Minibinder variants against HAD-like hydrolase P8B7.31

The target is the HAD-like hydrolase superfamily protein P8B7.31 from Schizosaccharomyces pombe.

Target sequence: MVKNIEFPKCVVFDLDYTLWPLWIDTHVTAPFKPSKNDPGVLIDKYGTEICFYSDITGILQELRNQKVTLCVASRTCAPKYAKQALNLMKVPIDGSLKPAIEFFTYVKAWPGSKMDHFKEIHNESGIDYREMVFFDDESRNREVERLGVTFLEKIKKNSLNILSFLKNHMHG

Starting binder: GEEAERRMVAALPPEGRRLFEEYRAALDRARDGRLSYSERAKAAEDAFEAQQELKSLVRDNKARYSREVFDELDALRDAVRAVFGIPPRPRRAF

Backbone model:
Amino acid sequence: MVKNIEFPKCVVFDLDYTLWPLWIDTHVTAPFKPSKNDPGVLIDKYGTEICFYSDITGILQELRNQKVTLCVASRTCAPKYAKQALNLMKVPIDGSLKPAIEFFTYVKAWPGSKMDHFKEIHNESGIDYREMVFFDDESRNREVERLGVTFLEKIKKNSLNILSFLKNHMHG
Amino acid sequence: GEEAERRMVAALPPEGRRLFEEYRAALDRARDGRLSYSERAKAAEDAFEAQQELKSLVRDNKARYSREVFDELDALRDAVRAVFGIPPRPRRAF
């Protein structure tokens, strides 16, 4: 008999083409500002929109409700843009609009191998690598499996498949 | 190449040339194997910021610049990524 769903202790997300449908270091130009009608949508200098895929806020809310530690691991060359965008996007968290960055306990963004991003998260949180799940759209980042992290490549970027996959994966 | 870069720089106003000089200096630091990884990552961020200011300057007057200039601006950004093994990422079509 299959047991009740258990969520991992920690879920780590890439940013570009995982949480939002763009490369933050390529497709947009600062400054960013909230849109007039939706505080969860930013507008760049030239009118390009920055927002999460439609399902992402709900996914992050559910993981938070399940007490999952949420993190970002990004190889971007534009860490200031990425953090600025997460800080300016206002999304519902715990019943009120808050900066999206408040979902995440650790935000690790710098160029280079994500092995180092995960080592920092592990050292700072004390969470075992085997209790971490990583969503990333690029296969080259699978190298984190050598630490014991569960890597999930080619995730559907704007669907509830993230939650469904996590529930099925944890039945193991 | 180097010639396309020189043609772009020659077309820039003085502020653009100063931004390019800032970009070049920062990129050289990002490539400097004698610096720590943290110092090289900071230099790459500085190079990216200079490139973005340069792109903004050019794009604010886009009617004055050829497609070659925009392609060269993309090459400057991709050069920063290449320091850390990140593949080229094309801009969206206009």

All structures and binding effects here are computed, not measured, and may be mistaken.

Q: The starting binder is the current lead. Its F48, in helix 3, rests against target D25, A78 and Y81. What does F48H do?

A: It makes a poorer predicted binder. Histidine keeps these neighbors and adds a hydrogen bond to the D25 backbone, so the site probably prefers the larger, more hydrophobic ring.

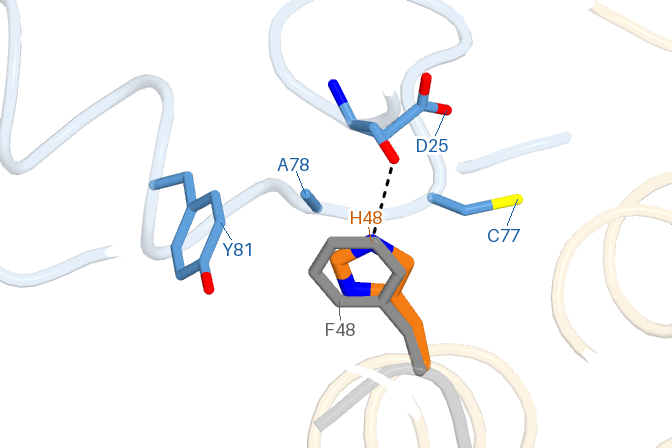
F48H beside target D25, C77, A78 and Y81, with the old side chain gray, the new one orange and target residues blue. Dashes in these pictures mark polar contacts in a single prediction; a bond that most other predictions lack is treated as absent in the text.

Q: Binder E49 forms a salt bridge with target K80, while binder R81, in helix 4, pairs with target D25 and hydrogen-bonds to T26. How does E49W with R81F fare?

A: This variant is a poorer predicted binder. W49 lies against target K80 and Y81, and F81 against D25 and C77. Aromatic packing seems not to replace the lost salt bridges, though neither mutation is tested alone.

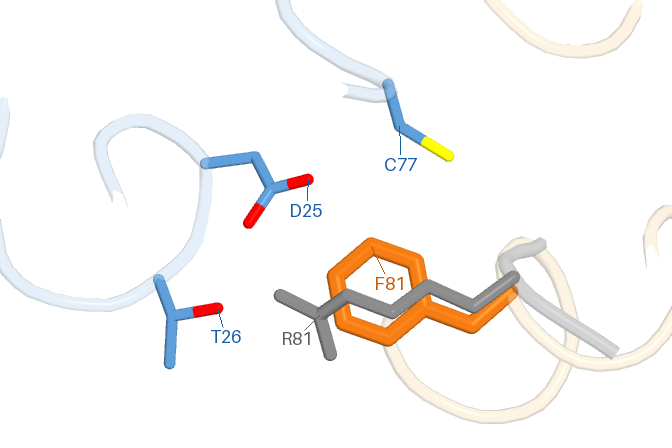
R81F with target D25, T26 and C77.

Q: Binder R24, in helix 2, has no lasting target contact. D60, in helix 3, pairs with target K45 and hydrogen-bonds to Y46. What follows from R24L plus D60E?

A: The result is a far poorer predicted binder. E60 keeps the salt bridge but loses the bond to Y46. The longer acid may fit badly, although R24L could also contribute.

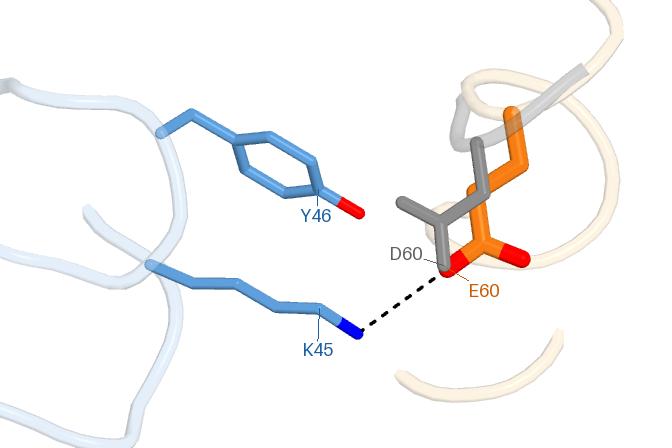
D60E with target K45 and Y46.

Q: What happens when F48K replaces the binder ring lying against target D25, A78 and Y81?

A: The design becomes a far poorer predicted binder and cannot be placed reliably on the target. As with histidine, the likely lesson is that this position needs hydrophobic bulk, despite the nearby acid.

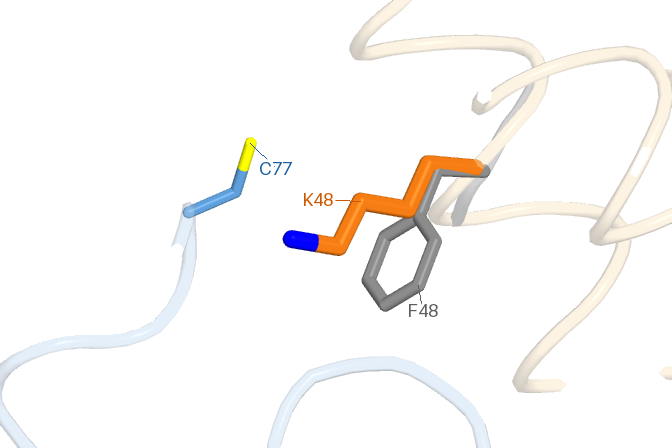
F48K near target C77, with the old binder laid onto the new pose.

Q: Binder R59 leans on target Y46, and binder loop residue R89 touches target W23 and pairs with D25 and E138. What comes of R59S with R89M?

A: A far poorer predicted binder emerges, with no dependable bound arrangement. Losing the arginines' packing and charge pairing is a plausible cause, but their shares cannot be separated.

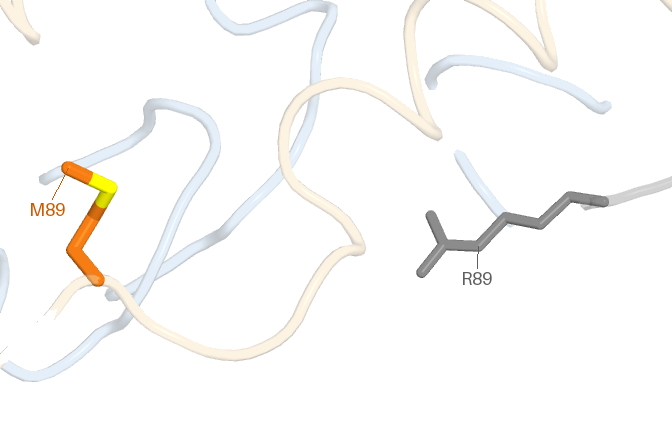
R89M, with the old binder laid onto the new pose and no target residue close enough to draw.

Q: Binder R77, in helix 4, touches target T26. Binder loop residue R92 touches target H27 and hydrogen-bonds to the P21 backbone. How does R77L with R92M compare?

A: It is about as good a predicted binder as the current lead, which stays. L77 only grazes target D25 and T26, and M92 grazes H27. New contacts, including a hydrogen bond from the binder's P90 backbone to H27, may offset the losses.

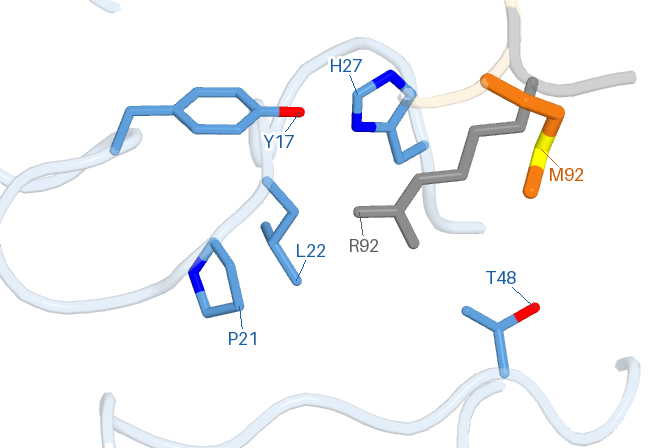
R92M with target Y17, P21, L22, H27 and T48.

Q: What does R92Q alone do at that binder position beside target P21 and H27?

A: It yields a poorer predicted binder. Q92 touches and hydrogen-bonds to H27, but the P21 bond disappears, as does the salt bridge from binder R89 to target E138. Since the methionine variant also lacks the P21 bond, indirect changes in the loop may matter more.

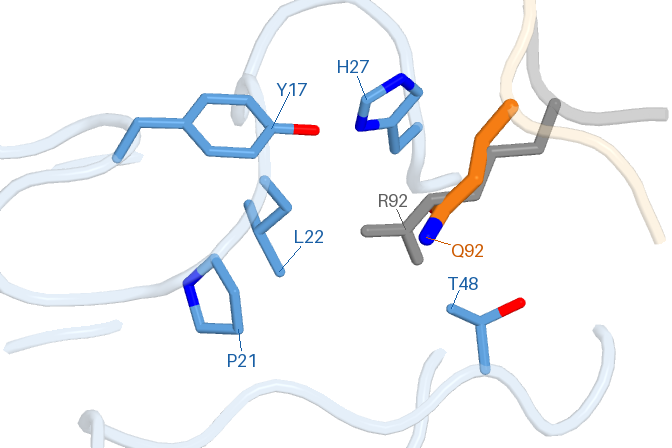
R92Q with target Y17, P21, L22, H27 and T48.

Q: Binder D60 engages target K45 and Y46, and binder F84, in helix 4, sits on target P111. What is the effect of D60E with F84Y?

A: Together they give a far poorer predicted binder whose placement is too uncertain for contacts to be read. Both trials containing D60E fare badly, which casts suspicion on it without clearing F84Y.

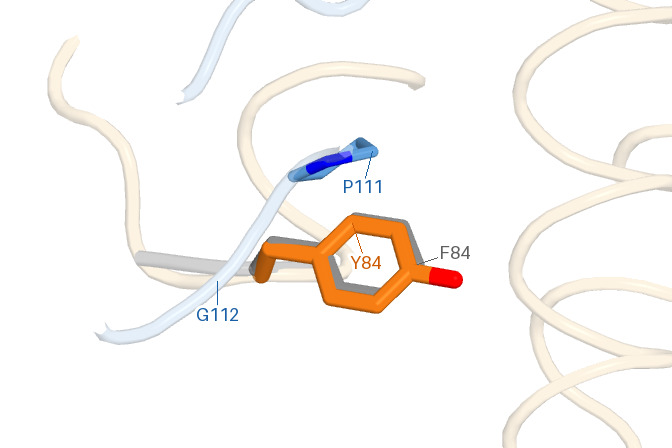
F84Y with target P111 and G112.

Q: Binder loop residue G33 makes no consistent target contact, while R59, in helix 3, lies against target Y46. How do G33R and R59K perform together?

A: The pair makes a poorer predicted binder. K59 still meets Y46, and R33 finds no stable partner. The contacts do not explain the decline.

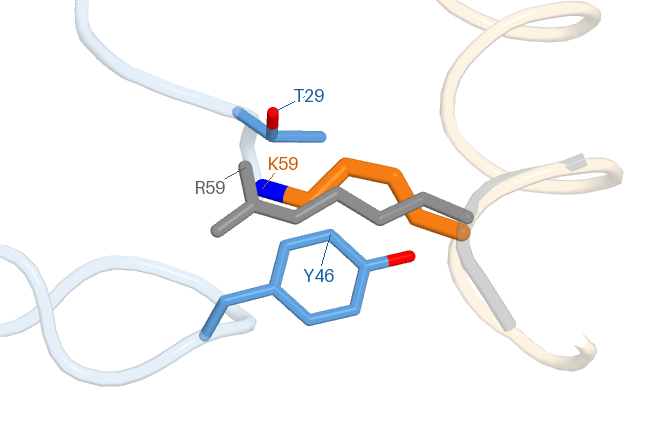
R59K with target T29 and Y46.

Q: R59Q changes the same neighbor of target Y46, and A63S changes a binder loop residue with no regular target contact. What is their combined effect?

A: This is a poorer predicted binder. Q59 still touches Y46 and S63 stays unengaged, while binder R92 loses target P21 and H27. Arginine may suit position 59 best, though it is never replaced alone.

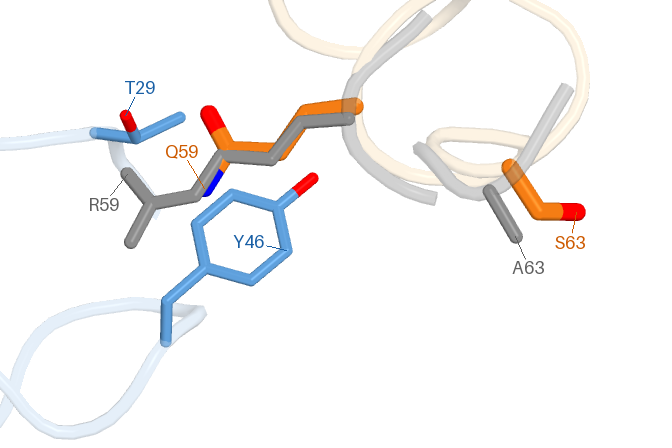
R59Q and A63S with target T29 and Y46.

Q: Binder loop residue I86 only brushes target R75, C77, P111 and R140. What happens when I86Y accompanies A63S, at the unengaged loop position?

A: The variant is a far better predicted binder and becomes the current lead, carrying both mutations forward. Y86 nestles against R75, C77 and P111, and hydrogen-bonds to R75 and to the backbones of target R75 and G112. A ring that fills space and places a hydroxyl among polar groups probably explains the gain. S63 still has no partner, but I86Y is not tested alone.

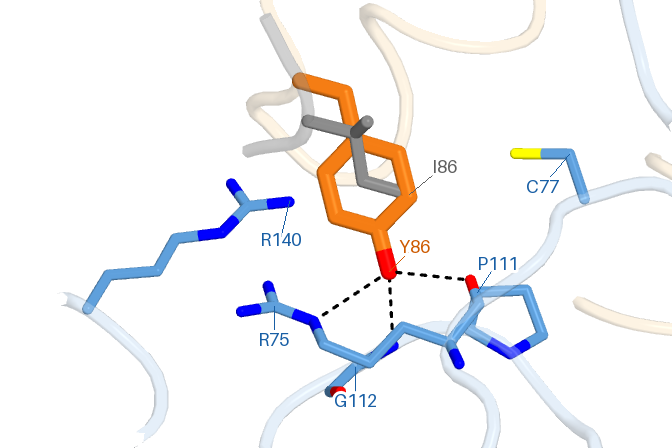
I86Y with target R75, C77, P111, G112 and R140.

Q: In binder helix 3, A41 touches target P111 and K55 skims target T26. How does A41L with K55T fare?

A: A better predicted binder results, and it takes over as the current lead. L41 reaches target W110 as well as P111, while T55 has no lasting contact. Added hydrophobic packing is a likely reason, though removing the lysine may also help.

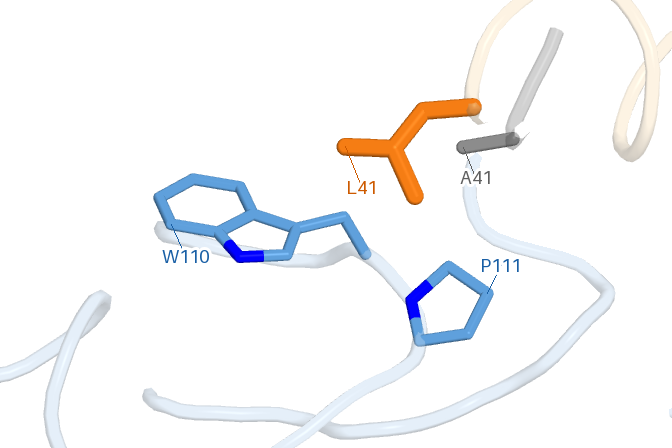
A41L with target W110 and P111.

Q: Binder T55 now has no stable partner on the target. What does T55Y do?

A: It gives a slightly better predicted binder and is kept in the current lead. Y55 lightly touches target T29 and Y46, so its ring may cover a little more surface.

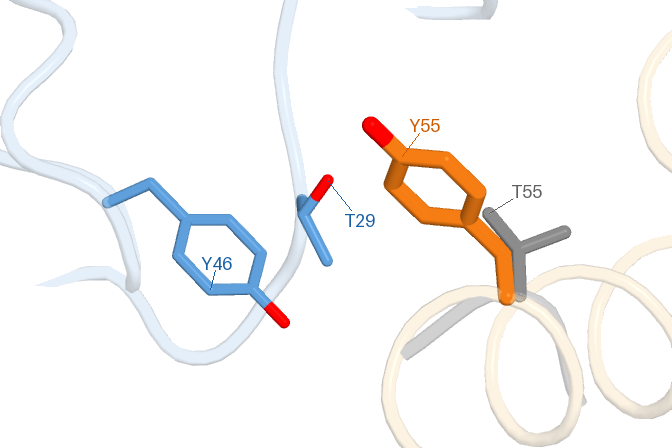
T55Y with target T29 and Y46.

Q: In the current lead, R81 forms a salt bridge with target D25 and rests on target C77. What follows from R81E?

A: The design is a far poorer predicted binder, and the mutation is dropped. E81 still touches C77 but puts a negative charge beside D25. Repulsion in place of attraction is the probable cause, consistent with the decline in the trial containing R81F.

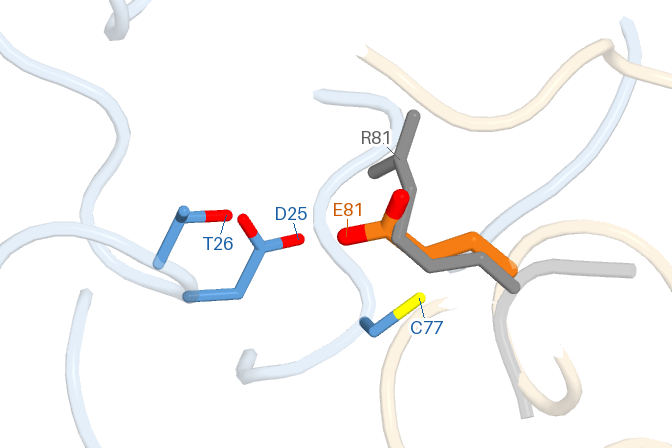
R81E with target D25, T26 and C77.

The best design overall carries A41L, K55Y, A63S and I86Y. It is a far better predicted binder than the start, with a confidently modelled interface.

Final sequence: GEEAERRMVAALPPEGRRLFEEYRAALDRARDGRLSYSERLKAAEDAFEAQQELYSLVRDNKSRYSREVFDELDALRDAVRAVFGYPPRPRRAF

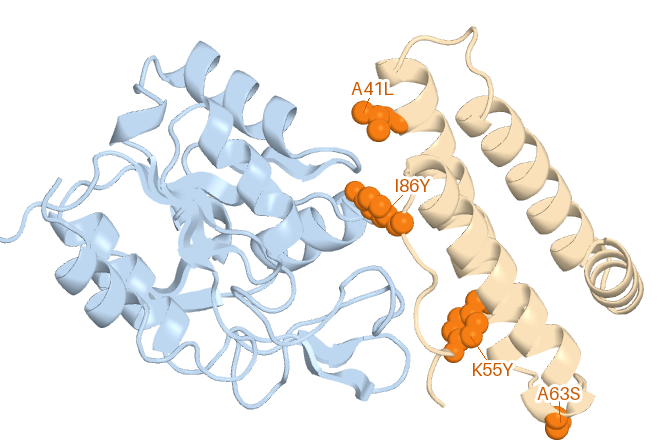
The final complex, with the target pale blue, the binder pale orange and side chains that differ from the start as orange spheres.

The predictions favor hydrophobic packing from binder F48 against target D25, A78 and Y81, and a positive R81 opposite target D25. From paired mutations, they also appear to favor binder Y86 hydrogen-bonding to target R75 and G112, and binder L41 against target W110 and P111. Tyrosine at binder position 55 adds a little.

With less certainty, they favor keeping binder E49 and D60 opposite target K80 and K45, binder R59 on target Y46, binder F84 on target P111, and binder R89 beside target W23 and D25. They argue against histidine or lysine at binder position 48, an acid at 81, glutamine at 92 and, more tentatively, a longer acid at 60 or trading salt bridges for aromatic bulk.